The target is photoactive yellow protein from Roseococcus, or possibly one domain of it, and the binder is a 73-residue minibinder.

Target sequence: MELIKFGNDHVDNLVSQDPARLDRLPFGAILVDRTGRVLKYNNMQAGLTGRTSGEVVGKNFFNDVAPCTKGHLFQGRFQQGVAQGSINAMFEYAFDYKMQPSKVRVHMKSTSIDEGIWIFIKRL

Starting binder: STEEENKKYFEEELDFIINRYKYFKDNGASKEELSKYADIASKARKFLLLYLFTEENSEELPEIEKQFVELFQ

This is the structural model for those sequences.
Amino acid sequence: MELIKFGNDHVDNLVSQDPARLDRLPFGAILVDRTGRVLKYNNMQAGLTGRTSGEVVGKNFFNDVAPCTKGHLFQGRFQQGVAQGSINAMFEYAFDYKMQPSKVRVHMKSTSIDEGIWIFIKRL
Amino acid sequence: STEEENKKYFEEELDFIINRYKYFKDNGASKEELSKYADIASKARKFLLLYLFTEENSEELPEIEKQFVELFQ
Repeated sequence: MELIKFGNDHVDNLVSQDPARLDRLPFGAILVDRTGRVLKYNNMQAGLTGRTSGEVVGKNFFNDVAPCTKGHLFQGRFQQGVAQGSINAMFEYAFDYKMQPSKVRVHMKSTSIDEGIWIFIKRL
Repeated sequence: STEEENKKYFEEELDFIINRYKYFKDNGASKEELSKYADIASKARKFLLLYLFTEENSEELPEIEKQFVELFQ
């Protein structure tokens, strides 16, 4: 069985077609709407952050869930993508898991199938 | 190789999840909070362990997985 790899441009399509795949990803996956409201939050991300999907769905990702992502490097890319109507960006970031920051690779991708922006996070 | 790289990644993610539980315990998390985190961690762990156990099962359990089982018994 082949694992879905981080950075695959089809991850968003595969998850949208089969929601059960969301919790079969070996990396964190968060879906937000255009205001940053969390719509989906997979079990891998929950295990790494210590927060359940039930606790974070409906809250704002940047303001309430992951304040370390506020700023032009992460939230700014998100806002630019919303303003432009699309985004597919990959960048490195220091993500705060409340123990010490971990270097992560972020894949931020809008989807034409669903209204929203996927944030995939893999620890490096 | 790709297989070795994936195995290392899954073991490191299991280790991170274990250390997060220890962090919460050491920083005053209530018994209820620790139980909730253990449930979350168990769900993430099931996928990671499925990969590690899809090869021929051996008497070798990953050391990190054994530590995980002990913490969440």

The site on the target includes a helical stretch from Asn43 to Thr49, loops carrying Pro26 and Tyr97 to Gln100, and a strand bearing Lys122 and Arg123. The binder meets it with its first two helices. All structures and binding outcomes here come from computation, and none from experiment.

Binder Phe16, in the first helix, rests against target Leu48, Tyr97 and Arg123. What does the larger ring of Phe16→Trp do? It is predicted to be strongly deleterious. No reliable pose emerges, perhaps because the double ring crowds these neighbors.

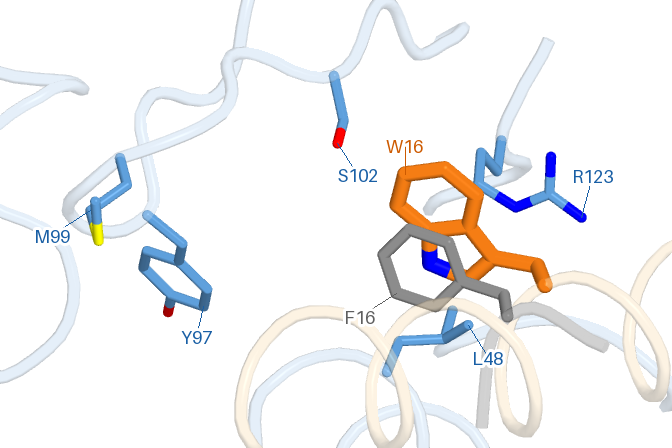
Phe16→Trp near target Leu48, Tyr97 and Arg123, with the old side chain gray, the new one orange and target residues blue. Only one of the repeated predictions is pictured each time, with dashes for its possible hydrogen bonds; the description keeps to bonds found in a majority of the models.

Binder Arg20 hydrogen-bonds to the backbone of target Leu48, Thr49 and Tyr97 and touches Met99. How does Arg20→Met fare? The change is predicted to be highly deleterious, leaving the binder's placement uncertain. Methionine offers length but cannot donate those hydrogen bonds, which probably matters.

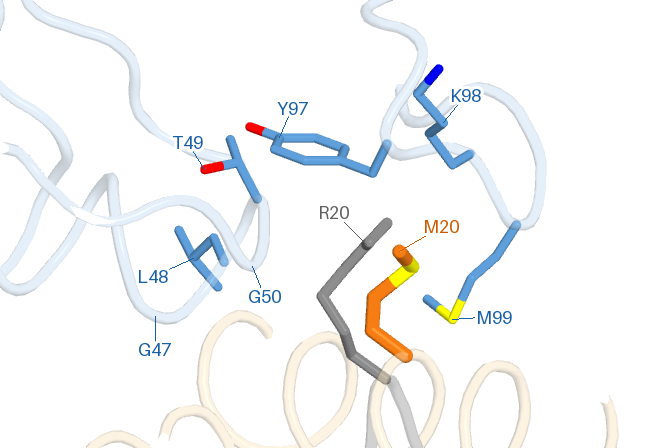
Arg20→Met, overlaid on the earlier pose, near target Leu48, Thr49 and Tyr97.

What happens with Glu12→Tyr + Lys43→Ala, when binder Glu12 only grazes target Arg123 and binder Lys43 lies against target Asn43? The pair is predicted to be strongly deleterious. No dependable pose forms, and this trial cannot divide the blame.

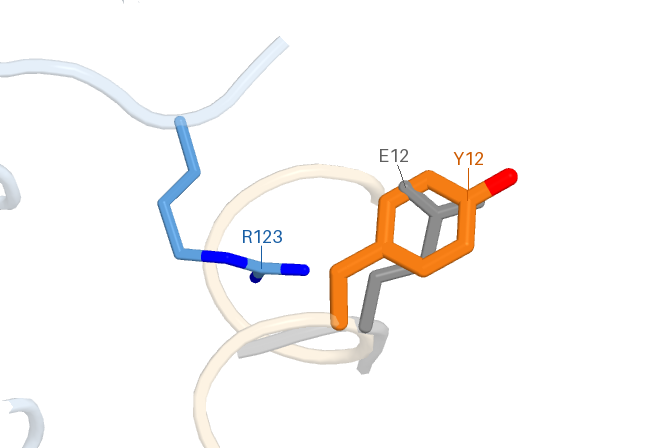
Glu12→Tyr, overlaid on the earlier pose, beside target Arg123.

Binder Glu13 touches target Met44 and forms a salt bridge with target Arg123. What comes of Glu13→Trp + Arg20→Leu, which also replaces the arginine bonded to the target's backbone? The result is predicted to be severely deleterious, with no clear docking. Both polar links are removed, and either loss could be responsible.

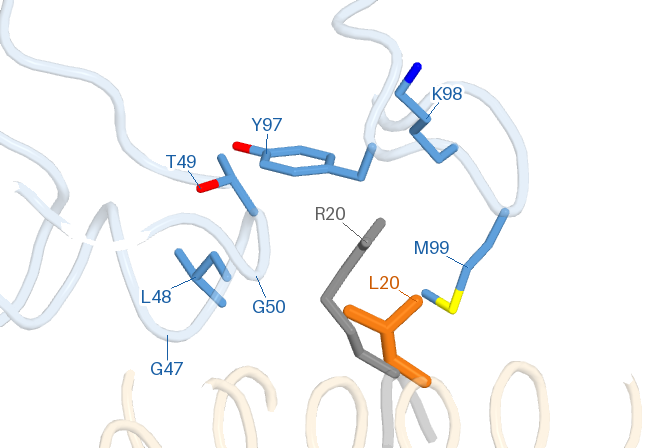
Arg20→Leu, overlaid on the earlier pose, near target Leu48, Thr49 and Tyr97.

Binder Phe47, in the second helix, lies against target Leu3, Arg24, Leu25 and Pro26. What if it grows while the salt-bridging glutamate turns hydrophobic, in Glu13→Ile + Phe47→Trp? This is predicted to be strongly deleterious. The pose becomes uncertain, whether from lost charge pairing, added bulk or both.

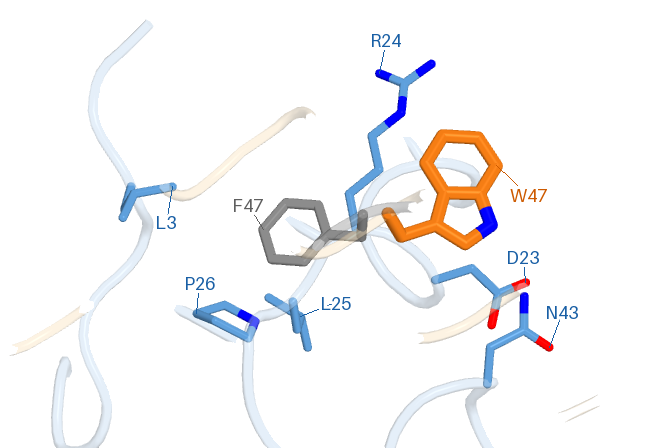
Phe47→Trp near target Leu3, Arg24, Leu25 and Pro26.

Binder Tyr9 hydrogen-bonds to the backbone of target Pro26 and touches Lys122. How does Tyr9→Leu + Arg20→Ala do, altering both it and the backbone-bonding arginine? It is predicted to be highly deleterious and yields no trustworthy pose. Neither replacement side chain can form hydrogen bonds, a plausible cause.

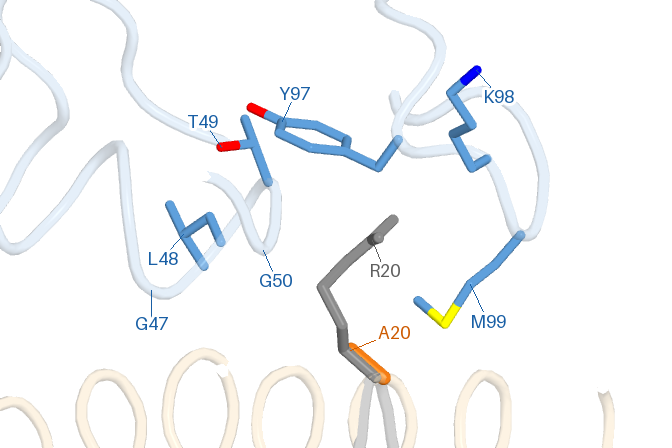
Arg20→Ala, overlaid on the earlier pose, near target Leu48, Thr49 and Tyr97.

What about Lys43→Ser alone, where the binder's lysine touches only target Asn43? The change is predicted to be strongly deleterious, and the binder has no definite placement. Both short replacements here accompany large losses, suggesting that reach helps, though one contact hardly explains the size.

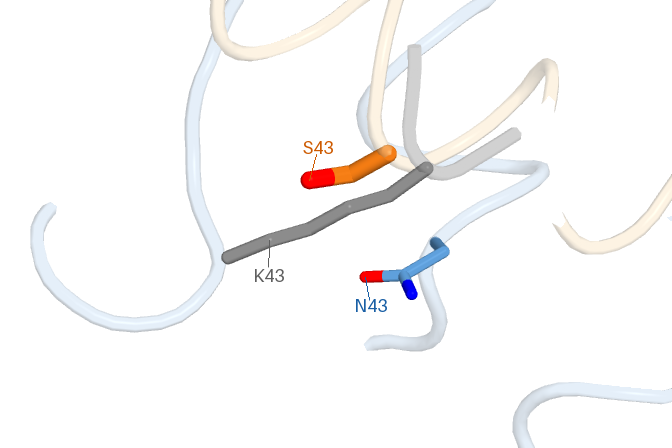
Lys43→Ser beside target Asn43.

Binder Tyr23, in the first helix, leans on target Met99. What does Tyr23→Arg bring? It is predicted to be plainly deleterious, without a reliable pose. A ring probably suits methionine better than a positive charge does, especially with target Lys98 nearby.

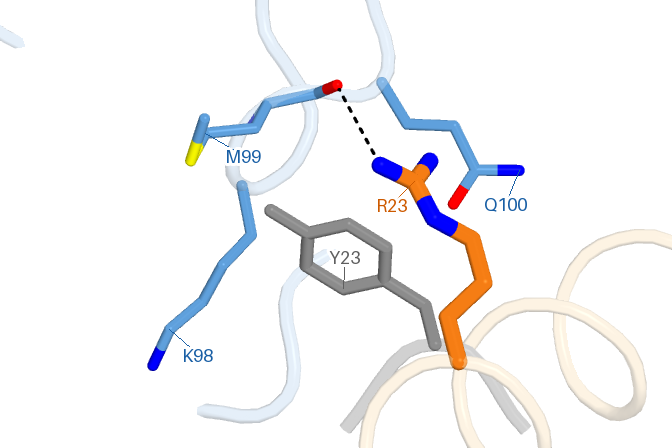
Tyr23→Arg near target Lys98, Met99 and Gln100.

Binder Leu48 touches target Met44, while binder Phe16 meets target Leu48, Tyr97 and Arg123. What follows from Phe16→Val + Leu48→Phe? The combination is predicted to be severely deleterious. No convincing pose appears; valine may leave a gap, or the new ring may crowd the methionine.

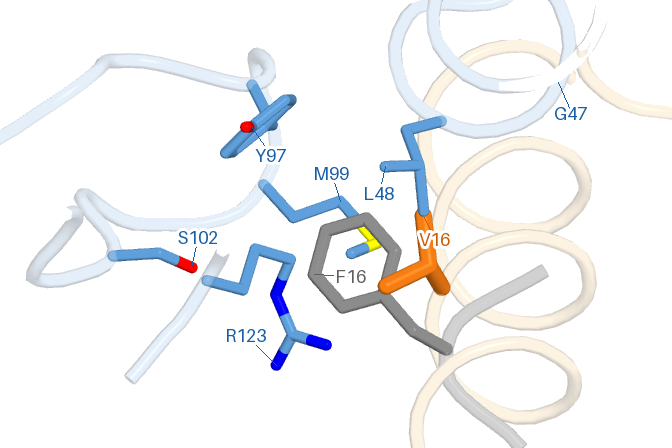
Phe16→Val, overlaid on the earlier pose, near target Leu48, Tyr97 and Arg123.

Binder Phe10 sits against target Leu3 and Pro26, and binder Ala44 against target Met44. How does Phe10→Tyr + Ala44→Gln compare? It is predicted to be neutral and is not kept. Tyr10 makes no lasting contact, while Gln44 still touches Met44. Gains around target Lys98 and Gln100, including a salt bridge from binder Glu33 to Lys98, may offset packing lost at target Tyr97, Lys122 and Arg123.

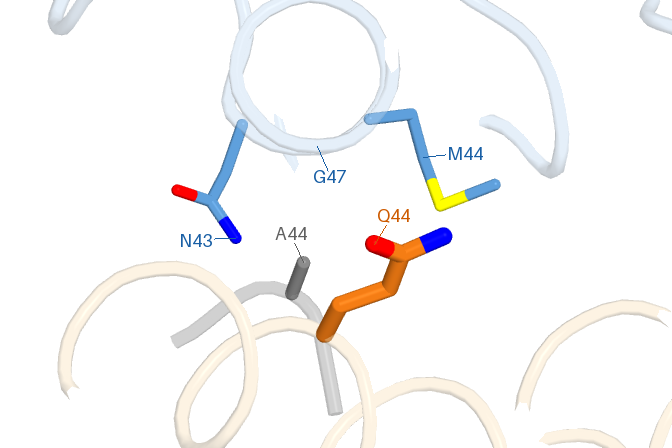
Ala44→Gln near target Asn43, Met44 and Gly47.

Arg20→Lys + Phe47→Leu keeps a positive charge where the binder bonds to the target's backbone, and a hydrophobic group beside target Pro26. What is the effect? It is predicted to be strongly deleterious, with docking left unresolved. Lysine may be unable to reproduce arginine's spread of hydrogen bonds, although the leucine could contribute.

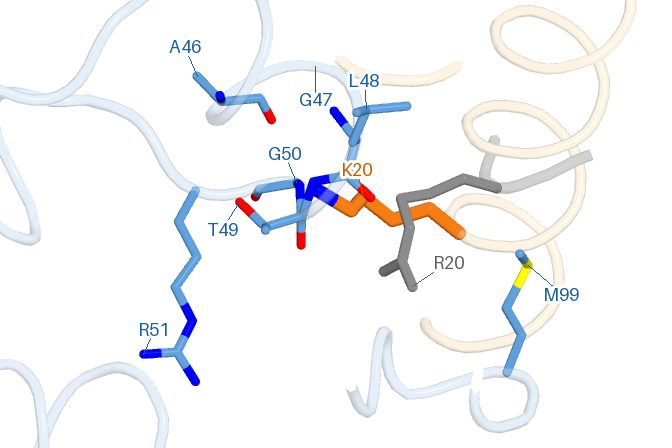
Arg20→Lys, overlaid on the earlier pose, near target Leu48, Thr49 and Met99.

What does Ala44→Gly + Phe47→Glu do to the binder positions touching target Met44 and the patch around target Pro26? The pair is predicted to be neutral, so the starting binder remains the best design so far. The pose shifts: Gly44 only brushes the target, and Glu47 hydrogen-bonds to target Asn43 but sits near the like-charged Asp23. Binder Tyr23 gains a hydrogen bond to target Met99's backbone as binder Phe10 loses its contacts, so the effects may cancel.

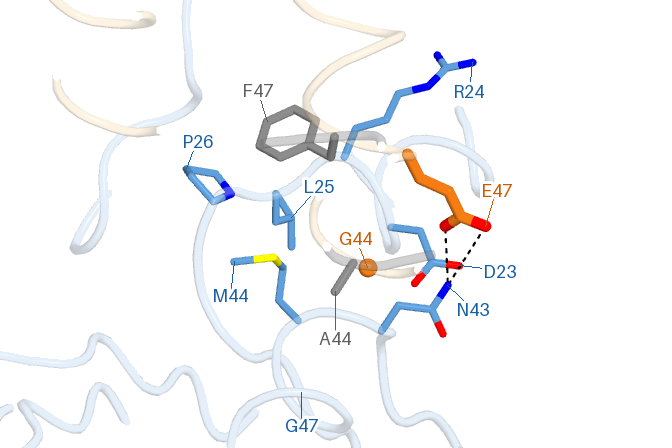
Ala44→Gly + Phe47→Glu near target Asp23, Pro26, Asn43 and Met44.

Binder Tyr51 touches target Leu3, as does binder Phe10, which also meets Pro26. Where does Phe10→Tyr + Tyr51→Gly lead? It is predicted to be strongly beneficial and becomes the best design so far. Tyr10 holds no steady contact and Gly51 hardly any, but binder Leu48 and Leu52 now reach target Pro26, and binder Phe47 moves from target Arg24 toward Asn43. Removing a ring may let the second helix settle differently, though neither change is tested alone.

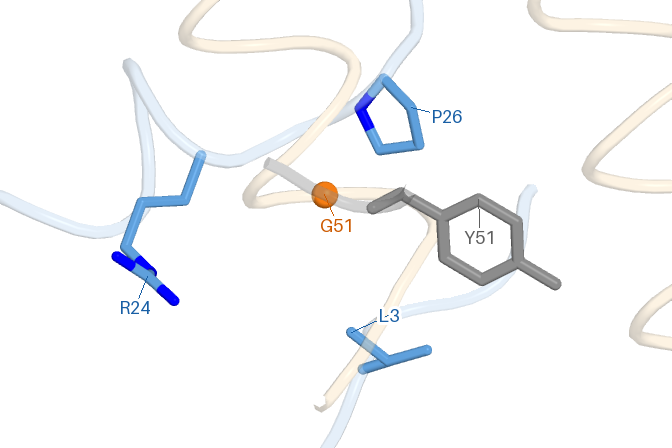
Tyr51→Gly, with the old binder overlaid on the new pose, near target Leu3, Arg24 and Pro26.

In this new design, binder Asn19 and Phe24 have no persistent target contacts. Does Asn19→Lys + Phe24→Tyr make a difference? It is predicted to be highly deleterious. Lys19 stays clear of the target and Tyr24 just grazes target Thr49 and Tyr97, so contacts do not explain the loss.

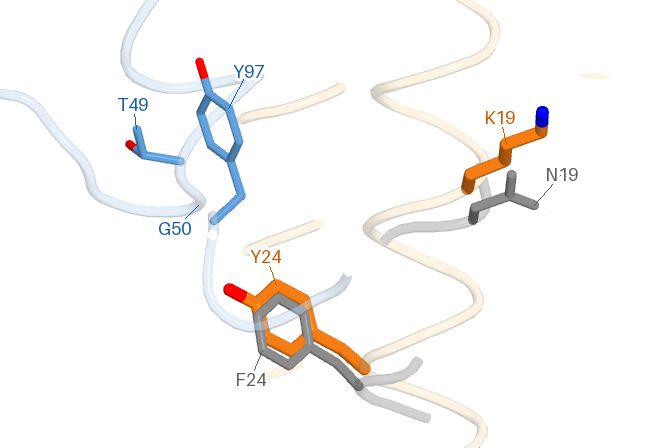
Asn19→Lys + Phe24→Tyr with target Thr49, Gly50 and Tyr97.

Binder Ala41, in the second helix, also lacks a steady target contact. What does Ala41→Gly do? The change is predicted to be plainly deleterious. Gly41 makes no lasting contact either, though binder Phe47 regains target Arg24. Glycine's flexibility may weaken the middle of the helix.

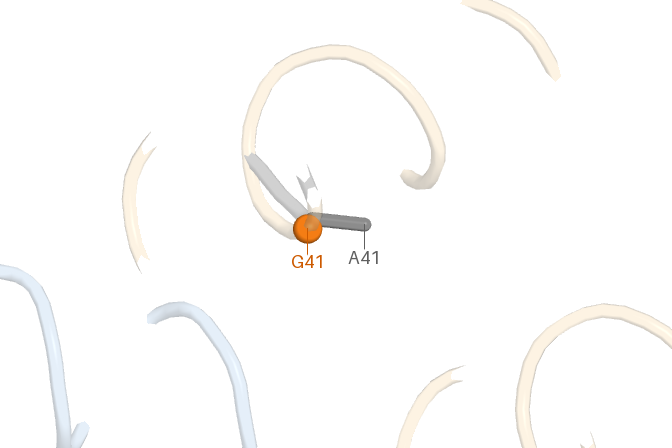
Ala41→Gly, with no target residue close enough to draw.

Binder Arg20 still bonds to the backbone of target Leu48, Thr49 and Tyr97. How does Arg20→Met fare in this background? It is again predicted to be strongly deleterious, with no reliable pose. Two isolated tests now support the inference that those hydrogen bonds anchor the binder.

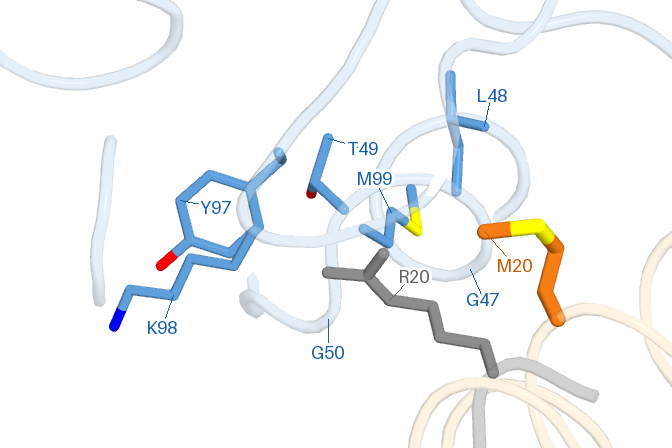
Arg20→Met near target Leu48, Thr49, Tyr97 and Met99.

Binder Phe47 now lies against target Asp23 and Asn43. What does Phe47→Ala bring? It is predicted to be plainly beneficial and is carried forward into the best design so far. Ala47 only skims the target, while binder Arg20, Phe24 and Lys43 regain packing on target Leu48, Gly50 and Asn43, respectively. The ring may have been an awkward fit between polar neighbors, hindering closer seating elsewhere.

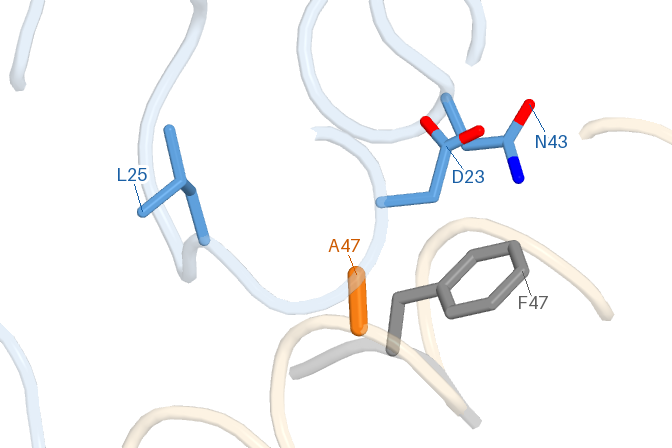
Phe47→Ala near target Asp23, Leu25 and Asn43.

Binder Ile40 rests on target Ala46 and Thr52, while binder Leu14 has no steady target contact. How does Leu14→Ser + Ile40→Val turn out? The pair is predicted to be plainly deleterious. Val40 keeps both contacts and adds target Gly47, and Ser14 stays off the interface. Contacts do not account for the decline; serine might weaken the binder's own fold.

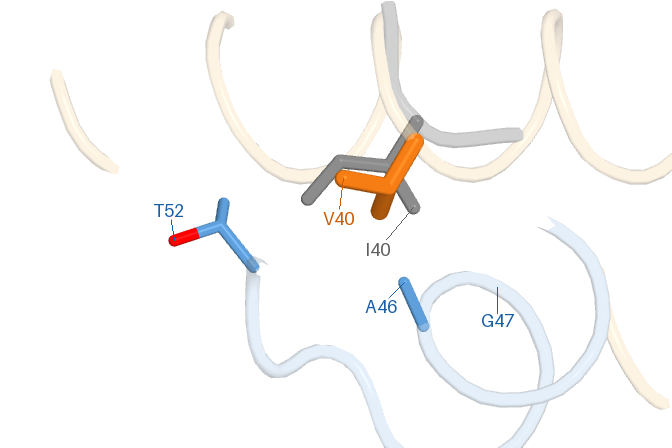
Ile40→Val near target Ala46, Gly47 and Thr52.

Binder Lys36 touches target Thr52 and forms a salt bridge with target Glu55. What does Lys36→Leu do? It is predicted to be neutral and is not adopted. Leu36 loses the bridge and only brushes Thr52, suggesting that this charge pair contributes little.

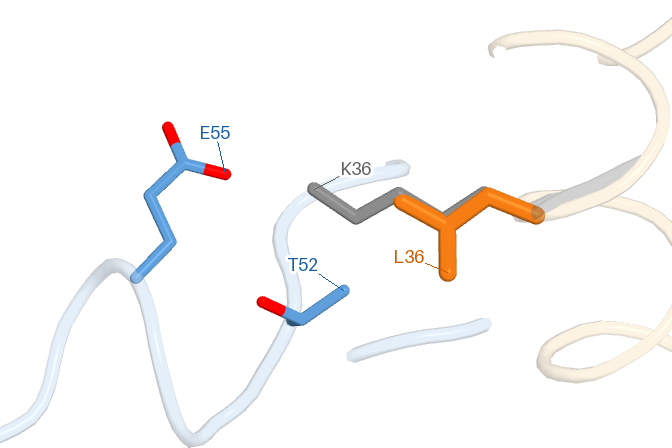
Lys36→Leu near target Thr52 and Glu55.

The best design overall carries Phe10→Tyr + Phe47→Ala + Tyr51→Gly. It is predicted to bind far better than the start, with a confidently modelled interface.

Final binder: STEEENKKYYEEELDFIINRYKYFKDNGASKEELSKYADIASKARKALLLGLFTEENSEELPEIEKQFVELFQ

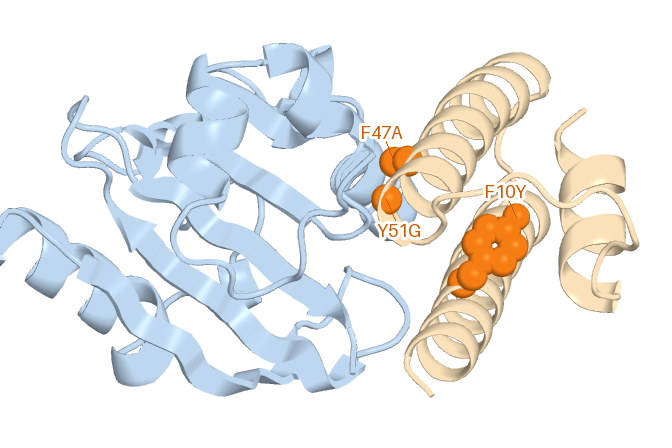
The final complex, with the target pale blue, the binder pale orange and side chains that differ from the start as orange spheres.

For this target, the predictions favor arginine at binder position 20, hydrogen-bonding to the backbone of target Leu48, Thr49 and Tyr97. They also favor keeping binder Phe16 against target Leu48 and Tyr97, binder Tyr23 against target Met99, and the long binder Lys43 beside target Asn43. Binder Tyr9, bonded to target Pro26, and binder Glu13, paired with target Arg123, look worth retaining, though neither is changed alone. Binder Tyr37 and Ile40 cover the target's surface around Ala46 and Gly47, whereas the salt bridge from binder Lys36 appears dispensable.

Near target Asp23 to Pro26, the predictions favor little bulk: alanine at binder position 47 and, alongside Tyr10, glycine at 51, with binder Leu48 and Leu52 supplying the packing on Pro26. They argue against replacing binder Arg20, enlarging Phe16, shortening Lys43 or placing glycine at 41, and against assuming that a residue without target contacts is free to change.